# Antibody side-chain swaps against a Paenibacillus carrier domain

The site on this carrier domain-containing protein from Paenibacillus posed a problem of mixed chemistry. Leucine, valine and phenylalanine side chains lay among aspartates and glutamates, so an antibody Fv had to cover a greasy surface while accommodating negative charge beside it. All structures and changes in binding described here were computed, and none was measured.

Target sequence: MDESAVKETVIRSLEDVLEKKIPSIEECNLINEGLDSFKLLNLLVLLEEELNFEFEDHDLAPENFTTLAAFMNMLSKYNVDTS

Starting Fv: VH: QVQLQQSGPELVRPGASVKISCKASGYTFTDYVMNWVKQRPGQGLEWIGWIHPERDKTKYNEKFKGKATLTVDKSSSTAFMQLSSLTSEDSAVYFCATETEDGLDYWGQGTTVTVSS VL: DIVMTQAAFSNPVTLGTSASISCRSSKSIDAGNYVTTLYWYLQRPGQSPQLLIYRISNRFSGVPDRFSGSGSGTDFALRISRVEAEDVGVYYCGQLDVIKLTFGTGTKLELK

The predicted pose of the binder on its target:
Amino acid sequence: MDESAVKETVIRSLEDVLEKKIPSIEECNLINEGLDSFKLLNLLVLLEEELNFEFEDHDLAPENFTTLAAFMNMLSKYNVDTS
Amino acid sequence: QVQLQQSGPELVRPGASVKISCKASGYTFTDYVMNWVKQRPGQGLEWIGWIHPERDKTKYNEKFKGKATLTVDKSSSTAFMQLSSLTSEDSAVYFCATETEDGLDYWGQGTTVTVSS
Amino acid sequence: DIVMTQAAFSNPVTLGTSASISCRSSKSIDAGNYVTTLYWYLQRPGQSPQLLIYRISNRFSGVPDRFSGSGSGTDFALRISRVEAEDVGVYYCGQLDVIKLTFGTGTKLELK
């Protein structure tokens, strides 16, 4: 799966769990857009299924979920391309 | 009204396995994560893990990997936990609890597992 | 690993007076970061735990307003005004850190 397709999947999944479109998603603070522990749990489960991998516990740190860039950087460790 | 009804008490021998059930009603079973919690006699609460019923995905406390296995049956709205290779350390009350936006909102009544030599 | 510390017993209280139960976490909780947070639970004798407070200070549905939660950083408290006999039990704090739960050691509320 190419880097652009992974990013599109992550953005779509974020908008699904947040139940809204986020035009500023490349720059925004995801916590300010409504990401909480419940929505994050659902996001992580969805992405593990769609991208066929499992998150490691040490990568599940709050700072990795503050921005799209931080999230994509953490994903790059799992043989999933990032932009 | 949300209810989580757990299976009855279990008396088992060391080395055996046991499977505990948790039947949910009063809400859409696949909308919320099901957690399992251990409480040994006279002790506090210990998180075992959770299962996402819609996607059949699990997460475990590292302490319980290899000990506990979580599954669901969506058609019966029932979550299961299997405990393997039982020892006296596994004698406890085990709770299921739903995880929603507000946390662990609803708890089952508990299932007592007694491992006797 | 996160460790949540509570005293095993509260100071004994008289019915109708206030009680306070403390919880300390080994990992700081940022109230503005909703992917990590703190809960309070009550387990009455012979019963399952029940949720009282979520996200540090929000009462769960049906919980009387005499229960209130507060705190920041690593130090949190549950206050019970006008303690009633039905409030007897063990109080647990719990920390959610992304997807993992950690419970405190529990504090038993005792009446004089």
């Amino acid at each position: 799966m190419d880097e652009s397709a992974v990013k599109e999947t992550v953005i779509r999944s974020l908008e699904d769990v947040l139940e809204k479109k986020i035009p500023s998603i490349e720059e925004c603070n995801l916590i300010n857009e409504g990401l909480d522990s419940f929505k994050l749990l659902n996001l992580l489960v969805l992405l593990e299924e769609e991208l066929n991998f499992e998150f490691e516990d040490h990568d599940l740190a709050p700072e990795n979920f503050t921005t799209l860039a931080a999230f994509m950087n953490m994903l790059s460790k799992y043989n999933v391309d990032t932009s | 009204q949300v209810q989580l009804q757990q299976s009855g008490p279990e008396l088992v021998r060391p080395g055996a396995s046991v499977k505990i059930s948790c039947k949910a009603s009063g809400y859409t079973f696949t909308d919320y994560v099901m957690n399992w919690v251990k409480q040994r006699p006279g002790q506090g609460l210990e998180w075992i893990g959770w299962i996402h019923p819609e996607r059949d995905k699990t997460k475990y406390n590292e302490k319980f990997k290899g000990k506990a296995t979580l599954t669901v049956d969506k058609s019966s709205s029932t979550a299961f936990m299997q405990l393997s290779s039982l020892t006296s350390e596994d004698s406890a009350v085990y709770f299921c609890a739903t995880e929603t936006e507000d946390g662990l909102d609803y708890w089952g009544q508990g299932t007592t597992v007694t491992v006797s030599s | 690993d996160i460790v949540m510390t509570q005293a095993a017993f509260s100071n004994p209280v008289t019915l109708g007076t206030s009680a306070s139960i403390s919880c300390r976490s080994s990992k700081s909780i940022d109230a503005g970061n909703y992917v990590t947070t703190l809960y309070w639970y009550l387990q009455r004798p012979g019963q399952s735990p029940q949720l009282l407070i979520y996200r540090i200070s929000n009462r769960f549905s049906g919980v009387p307003d005499r229960f209130s939660g507060s705190g920041s950083g690593t130090d949190f408290a549950l206050r019970i005004s006008r303690v009633e006999a039905e409030d007897v039990g063990v109080y647990y704090c719990g920390q959610l850190d992304v997807i993992k739960l950690t419970f405190g050691t529990g504090t038993k509320l005792e009446l004089k």

Antibody residues carry the prefix HC (heavy chain) or LC (light chain) and are numbered sequentially along each chain. Residues without a prefix belong to the target. Each mutant was built on, and compared with, the best design up to that point, called the working design.

## The light chain near Ser37 and Pro62

LC Tyr39→Glu with LC Asp97→Ala left computed binding about level. The tyrosine, in CDR-L1, had only grazed Ser37, and the aspartate, in CDR-L3, had only grazed Pro62. Neither replacement held a steady contact, so little seemed to have been at stake. The starting Fv remained the working design.

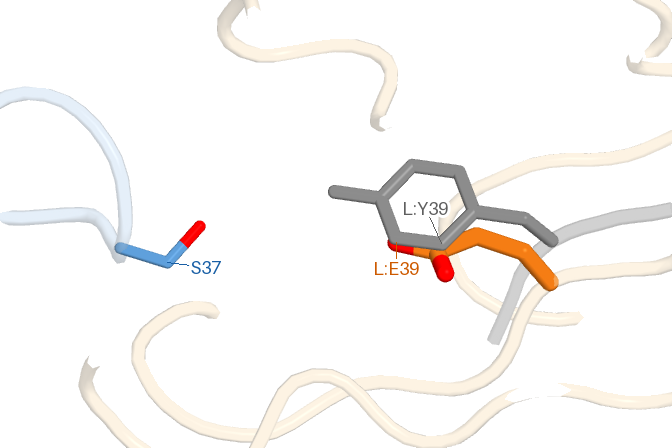
LC Tyr39→Glu near Ser37, with the old side chain gray, the new one orange and the target blue. Throughout, dashed lines are the polar contacts of just the one model drawn; the text follows the consensus of the predictions, so the two can differ.

LC Tyr34→Pro with LC Asp97→His gave a predicted gain and became the working design. In CDR-L1, the proline kept the tyrosine's contact with Asp36 and added Ile31, although a backbone hydrogen bond to Ser37 disappeared. The histidine settled against Pro62. Closer nonpolar contact and removal of an acid near an acidic target may both have helped, but the swaps were not separated.

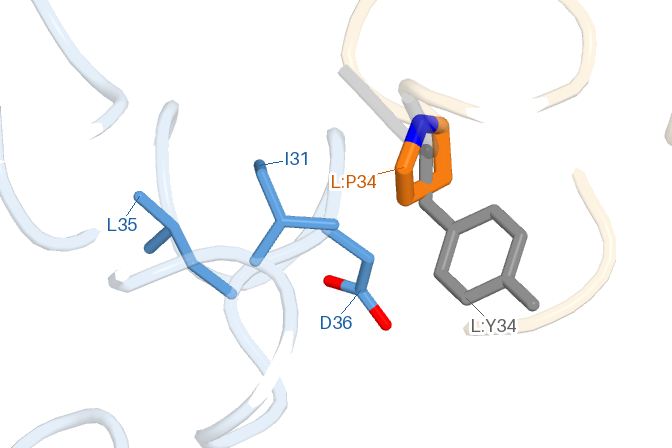
LC Tyr34→Pro with Ile31, Leu35 and Asp36.

HC Thr100→Ser with LC Leu96→Phe made no clear predicted difference and was not kept. In CDR-H3, serine brushed Phe38 as threonine had, while the phenylalanine in CDR-L3 largely lost the leucine's contact with Ser37. HC Val33 and HC Glu99 took over from HC Tyr32 against Phe38, and LC Val98 gained a backbone hydrogen bond to Ser37, perhaps balancing the loss.

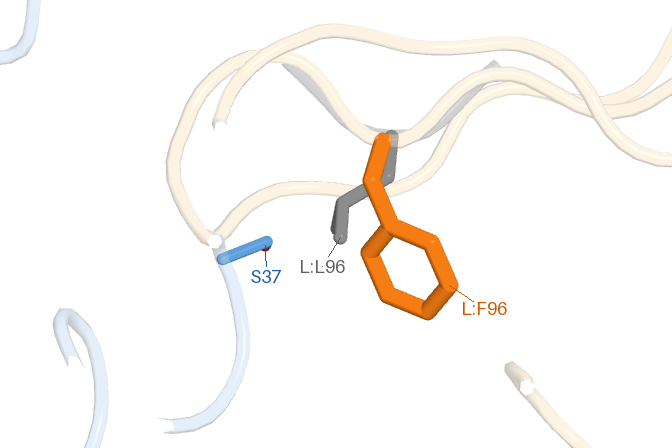
LC Leu96→Phe beside Ser37.

## The helix from Phe38 to Glu49

With HC Val33→Lys and LC Lys100→Gln, computed binding went down sharply, and the mutant was discarded. The new CDR-H1 lysine still touched Leu41, but HC His52 lost its hydrogen bond to Asn42, and both it and HC Trp50 left Val45. In CDR-L3, glutamine gave up the salt bridge to Asp57. A long, charged side chain beside Leu41 may have disturbed its neighbors, and a new bridge from HC Lys57 to Glu48 did not compensate.

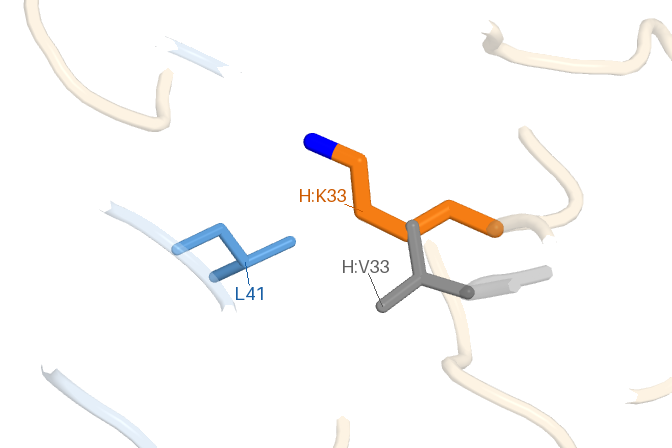
HC Val33→Lys beside Leu41.

HC Thr100→Ser with LC Leu101→Phe produced a better predicted binder, and both swaps were carried forward. The serine stayed marginal to Phe38, and neither residue at LC 101, in CDR-L3, touched the target steadily. HC Glu99 replaced HC Tyr32 against Phe38 and LC Ile99 reached Leu44, while LC Thr36 left Pro62. Since the serine had brought no gain with its earlier partner, the phenylalanine may have helped indirectly; the contacts did not establish how.

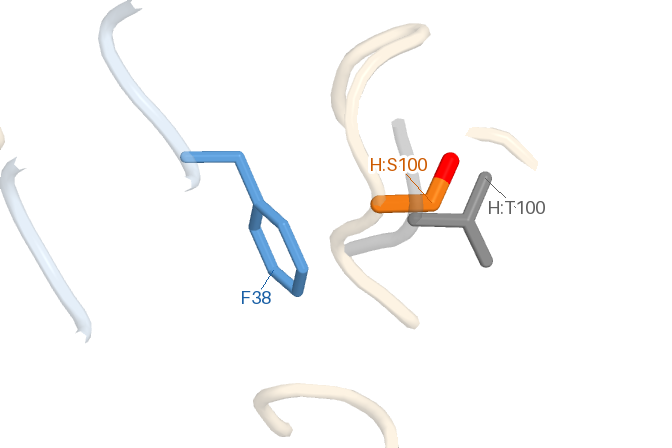
HC Thr100→Ser near Phe38.

HC His52→Arg with HC Lys59→Gln, both in CDR-H2, caused a large predicted loss and was dropped. Arginine reproduced neither the histidine's hydrogen bond to Asn42 nor its contact with Val45, and glutamine could not form the salt bridge to Asp57. HC Arg55 also withdrew from Val45 and Leu46. The compact ring probably fitted this helix better than a long arginine, though the lost lysine could have contributed.

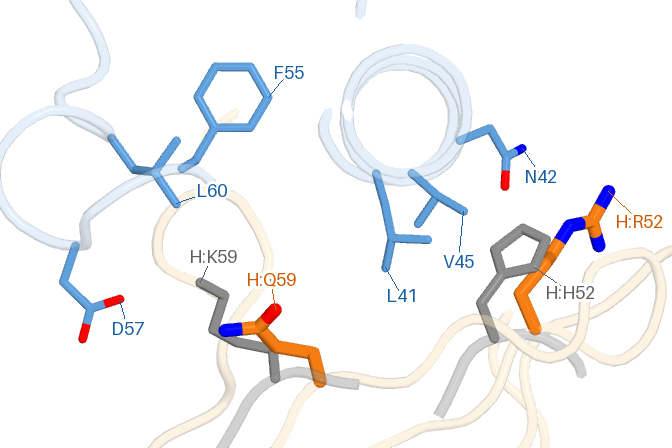
HC His52→Arg and HC Lys59→Gln with Leu41, Asn42, Val45 and Asp57.

## The nonpolar patch around Leu40

Combining LC Val35→Leu and LC Ile99→Thr yielded an essentially equal predicted binder, so the working design stood. The CDR-L1 leucine traded Ser37 for Ile31 while keeping Asp36, Leu40 and Pro62. The smaller CDR-L3 threonine retained Leu41 but lost Leu44 and Leu60, a reduction in coverage that was tolerated in this pairing.

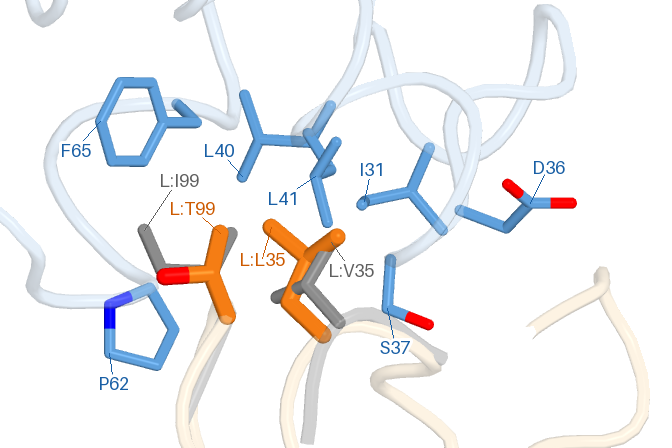
LC Val35→Leu and LC Ile99→Thr with Ile31, Leu40, Leu41 and Pro62.

The mutant bearing LC Tyr39→Met and LC Val98→Glu was inferior by the score and was set aside. Methionine lost the faint contact with Ser37. In CDR-L3, the valine had nestled among Leu40, Leu60, Ala61 and Pro62, whereas glutamate kept only Leu60 and Ala61. Because the tyrosine had been replaced earlier without evident cost, a carboxylate in this nonpolar patch was the likelier cause.

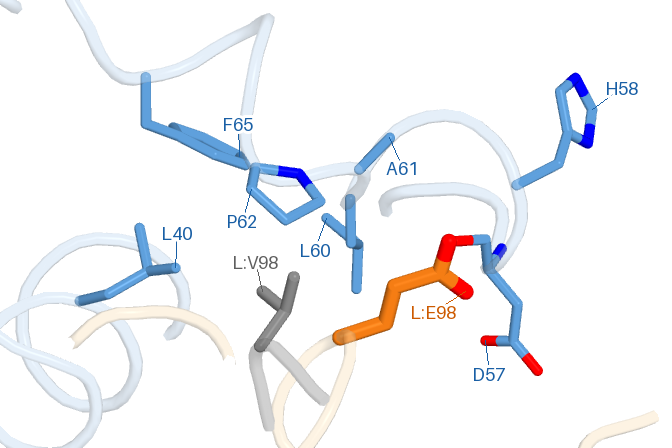
LC Val98→Glu with Leu40, Leu60, Ala61 and Pro62.

LC Ile29→Val with LC Val35→Leu hardly moved computed binding and was not adopted. Neither residue at LC 29, in CDR-L1, engaged the target steadily. The leucine again reached Ile31, now with a backbone hydrogen bond to Ser37, but LC Asn33 left Ile31 and LC Val98 left Leu40. The extra bulk seemed merely to redistribute contacts. HC Lys59 switched its salt bridge from Asp57 to Glu48.

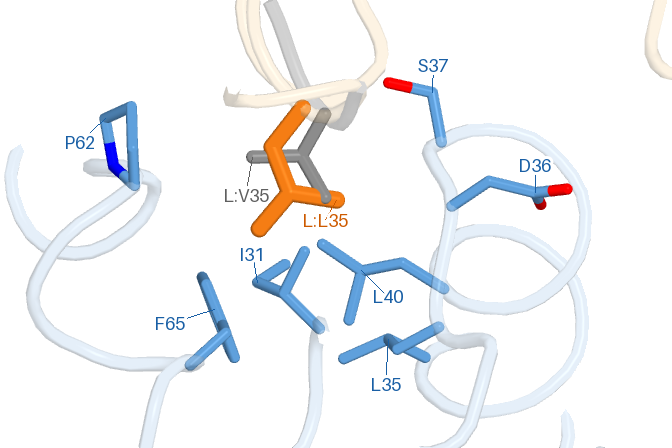
LC Val35→Leu with Ile31, Asp36, Ser37, Leu40 and Pro62.

## The heavy-chain loops and neighboring CDR-L3

HC Asp31→Leu with HC Trp50→Tyr brought neither a predicted gain nor a loss, and the working design was retained. The CDR-H1 leucine remained as peripheral to Phe38 as the aspartate had been. In CDR-H2, tyrosine covered Leu41 and Val45 as tryptophan had, suggesting that either aromatic ring could serve.

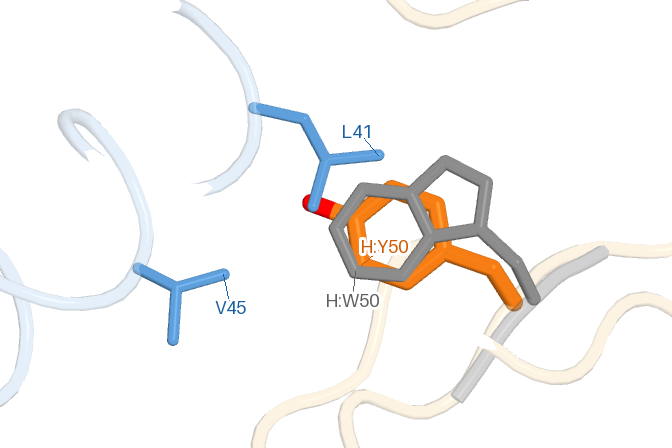
HC Trp50→Tyr against Leu41 and Val45.

Computed binding fell with HC Lys57→Ser and HC Ser100→Leu, and neither was kept. The CDR-H2 lysine had lain along Val45, Glu48 and Glu49, but serine reached only Val45. The leucine found no steady partner, and HC Glu99 lost Phe38. Removing a positive charge beside the glutamates, or crowding CDR-H3, could each have accounted for the decline.

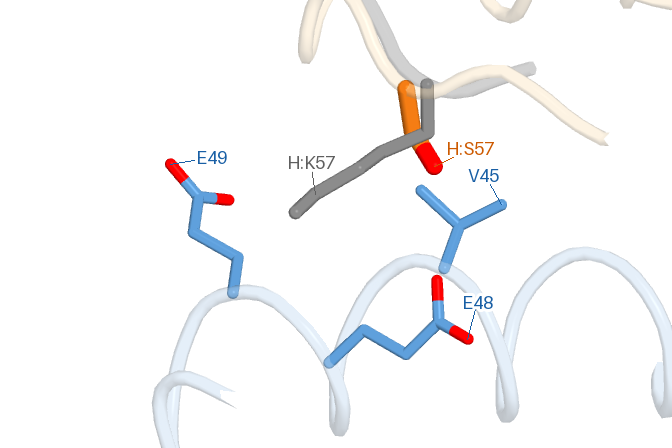
HC Lys57→Ser with Val45, Glu48 and Glu49.

HC Glu99→Ser with LC Ile99→Thr made a far poorer predicted binder and was rejected. The CDR-H3 glutamate had rested against Phe38, which serine scarcely reached. Threonine lost Leu41 and only skimmed Leu44 and Leu60. As the threonine had been tolerated before, shortening HC Glu99, or weakening both contacts together, was the more plausible explanation.

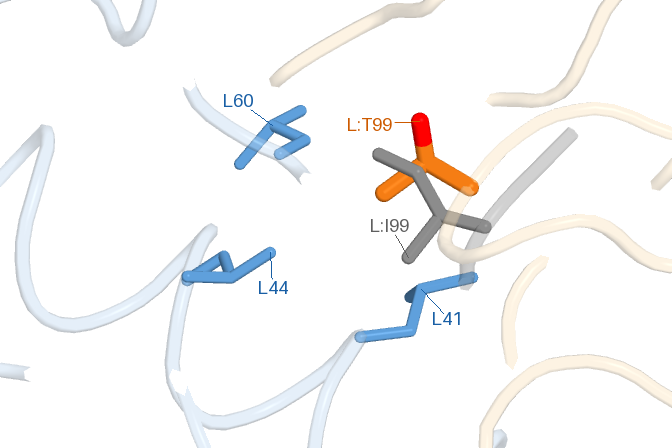
LC Ile99→Thr with Leu41, Leu44 and Leu60.

## The light chain from Ile31 to Asp57 and Pro62

LC Asn33→Trp with LC Lys100→Asn resulted in a predicted loss and was not carried forward. In CDR-L1, the asparagine had touched Ile31, while the bulky tryptophan lay against Pro62 instead. The asparagine at LC 100 lost the salt bridge to Asp57 and made no other steady contact. Either swap could have been responsible.

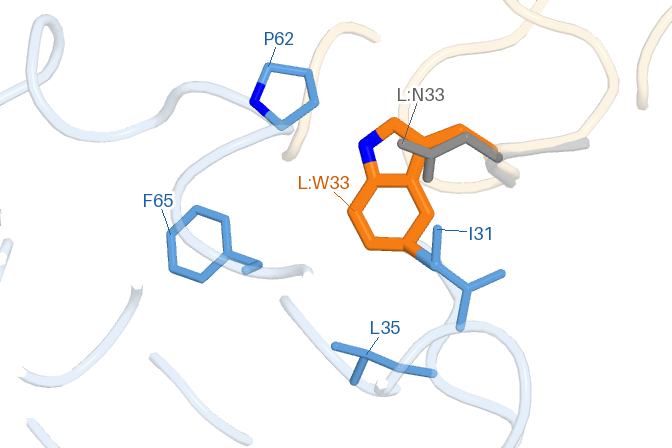
LC Asn33→Trp with Ile31, Leu35, Pro62 and Phe65.

The mutant with LC Val35→His and LC Val98→Met was comparable by the score and did not displace the working design. Histidine kept Asp36 and Leu40, gave up Ser37 and Pro62, and gained Leu35, including a hydrogen bond to its backbone. Methionine preserved the valine's contacts and extended to Phe65, consistent with this patch accepting nonpolar side chains of different lengths.

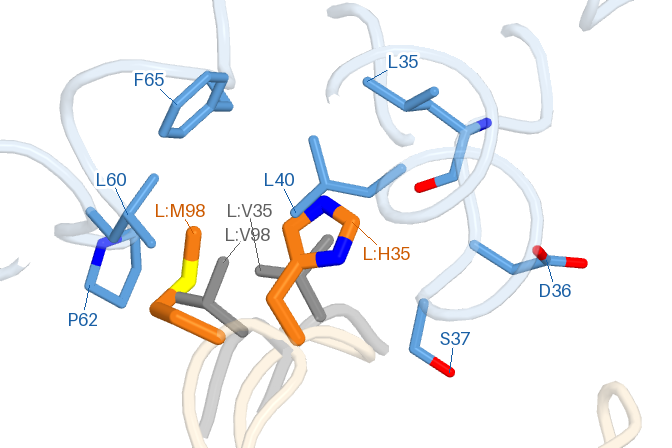
LC Val35→His and LC Val98→Met with Leu35, Leu40, Pro62 and Phe65.

LC Ile99→Thr with LC Lys100→Thr left computed binding roughly unchanged, and the working design stayed. Contacts with Leu44 and Leu60 disappeared, as did the salt bridge to Asp57. LC Asn33 gained a hydrogen bond to the Pro62 backbone and LC Thr36 touched Pro62, possibly compensating. The bridge thus appeared dispensable here, so its removal alone was an unconvincing explanation for the earlier losses.

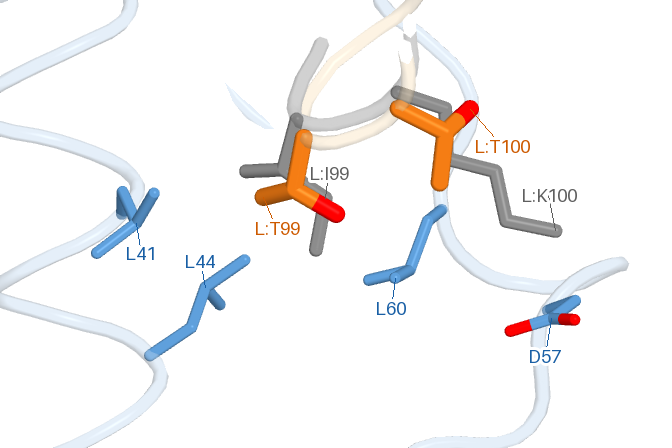
LC Ile99→Thr and LC Lys100→Thr with Leu41, Leu44, Asp57 and Leu60.

## The interface as a whole

The best design carried HC Thr100→Ser, LC Tyr34→Pro, LC Asp97→His and LC Leu101→Phe. It was a far better predicted binder than the starting Fv, with a confidently modelled interface.

Final Fv: VH: QVQLQQSGPELVRPGASVKISCKASGYTFTDYVMNWVKQRPGQGLEWIGWIHPERDKTKYNEKFKGKATLTVDKSSSTAFMQLSSLTSEDSAVYFCATESEDGLDYWGQGTTVTVSS VL: DIVMTQAAFSNPVTLGTSASISCRSSKSIDAGNPVTTLYWYLQRPGQSPQLLIYRISNRFSGVPDRFSGSGSGTDFALRISRVEAEDVGVYYCGQLHVIKFTFGTGTKLELK

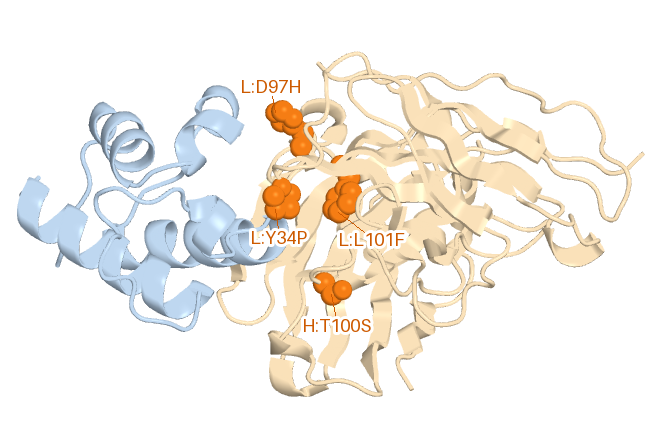
The final complex, with the target pale blue, the Fv pale orange and side chains differing from the start as orange spheres.

Along the target helix, the predictions favored a small nonpolar residue at HC 33 against Phe38 and Leu41, an aromatic ring at HC 50 over Leu41 and Val45, histidine at HC 52 for Asn42, and glutamate at HC 99 beside Phe38, next to a small residue at HC 100. Basic side chains at HC 55, 57 and 59 complemented the acidic edge formed by Glu48, Glu49 and Asp57.

On the light chain, they favored proline at LC 34 against Ile31, histidine at LC 97 against Pro62, phenylalanine at LC 101 away from direct contact, and a nonpolar residue at LC 98 among Leu40, Leu60 and Pro62. LC 35, 99 and 100 allowed some variation.

Because swaps came in pairs, these preferences remained inferences. The predictions argued against charge at HC 33 or LC 98, arginine at HC 52, shortening HC 57 or HC 99, and added bulk at HC 100 or LC 33.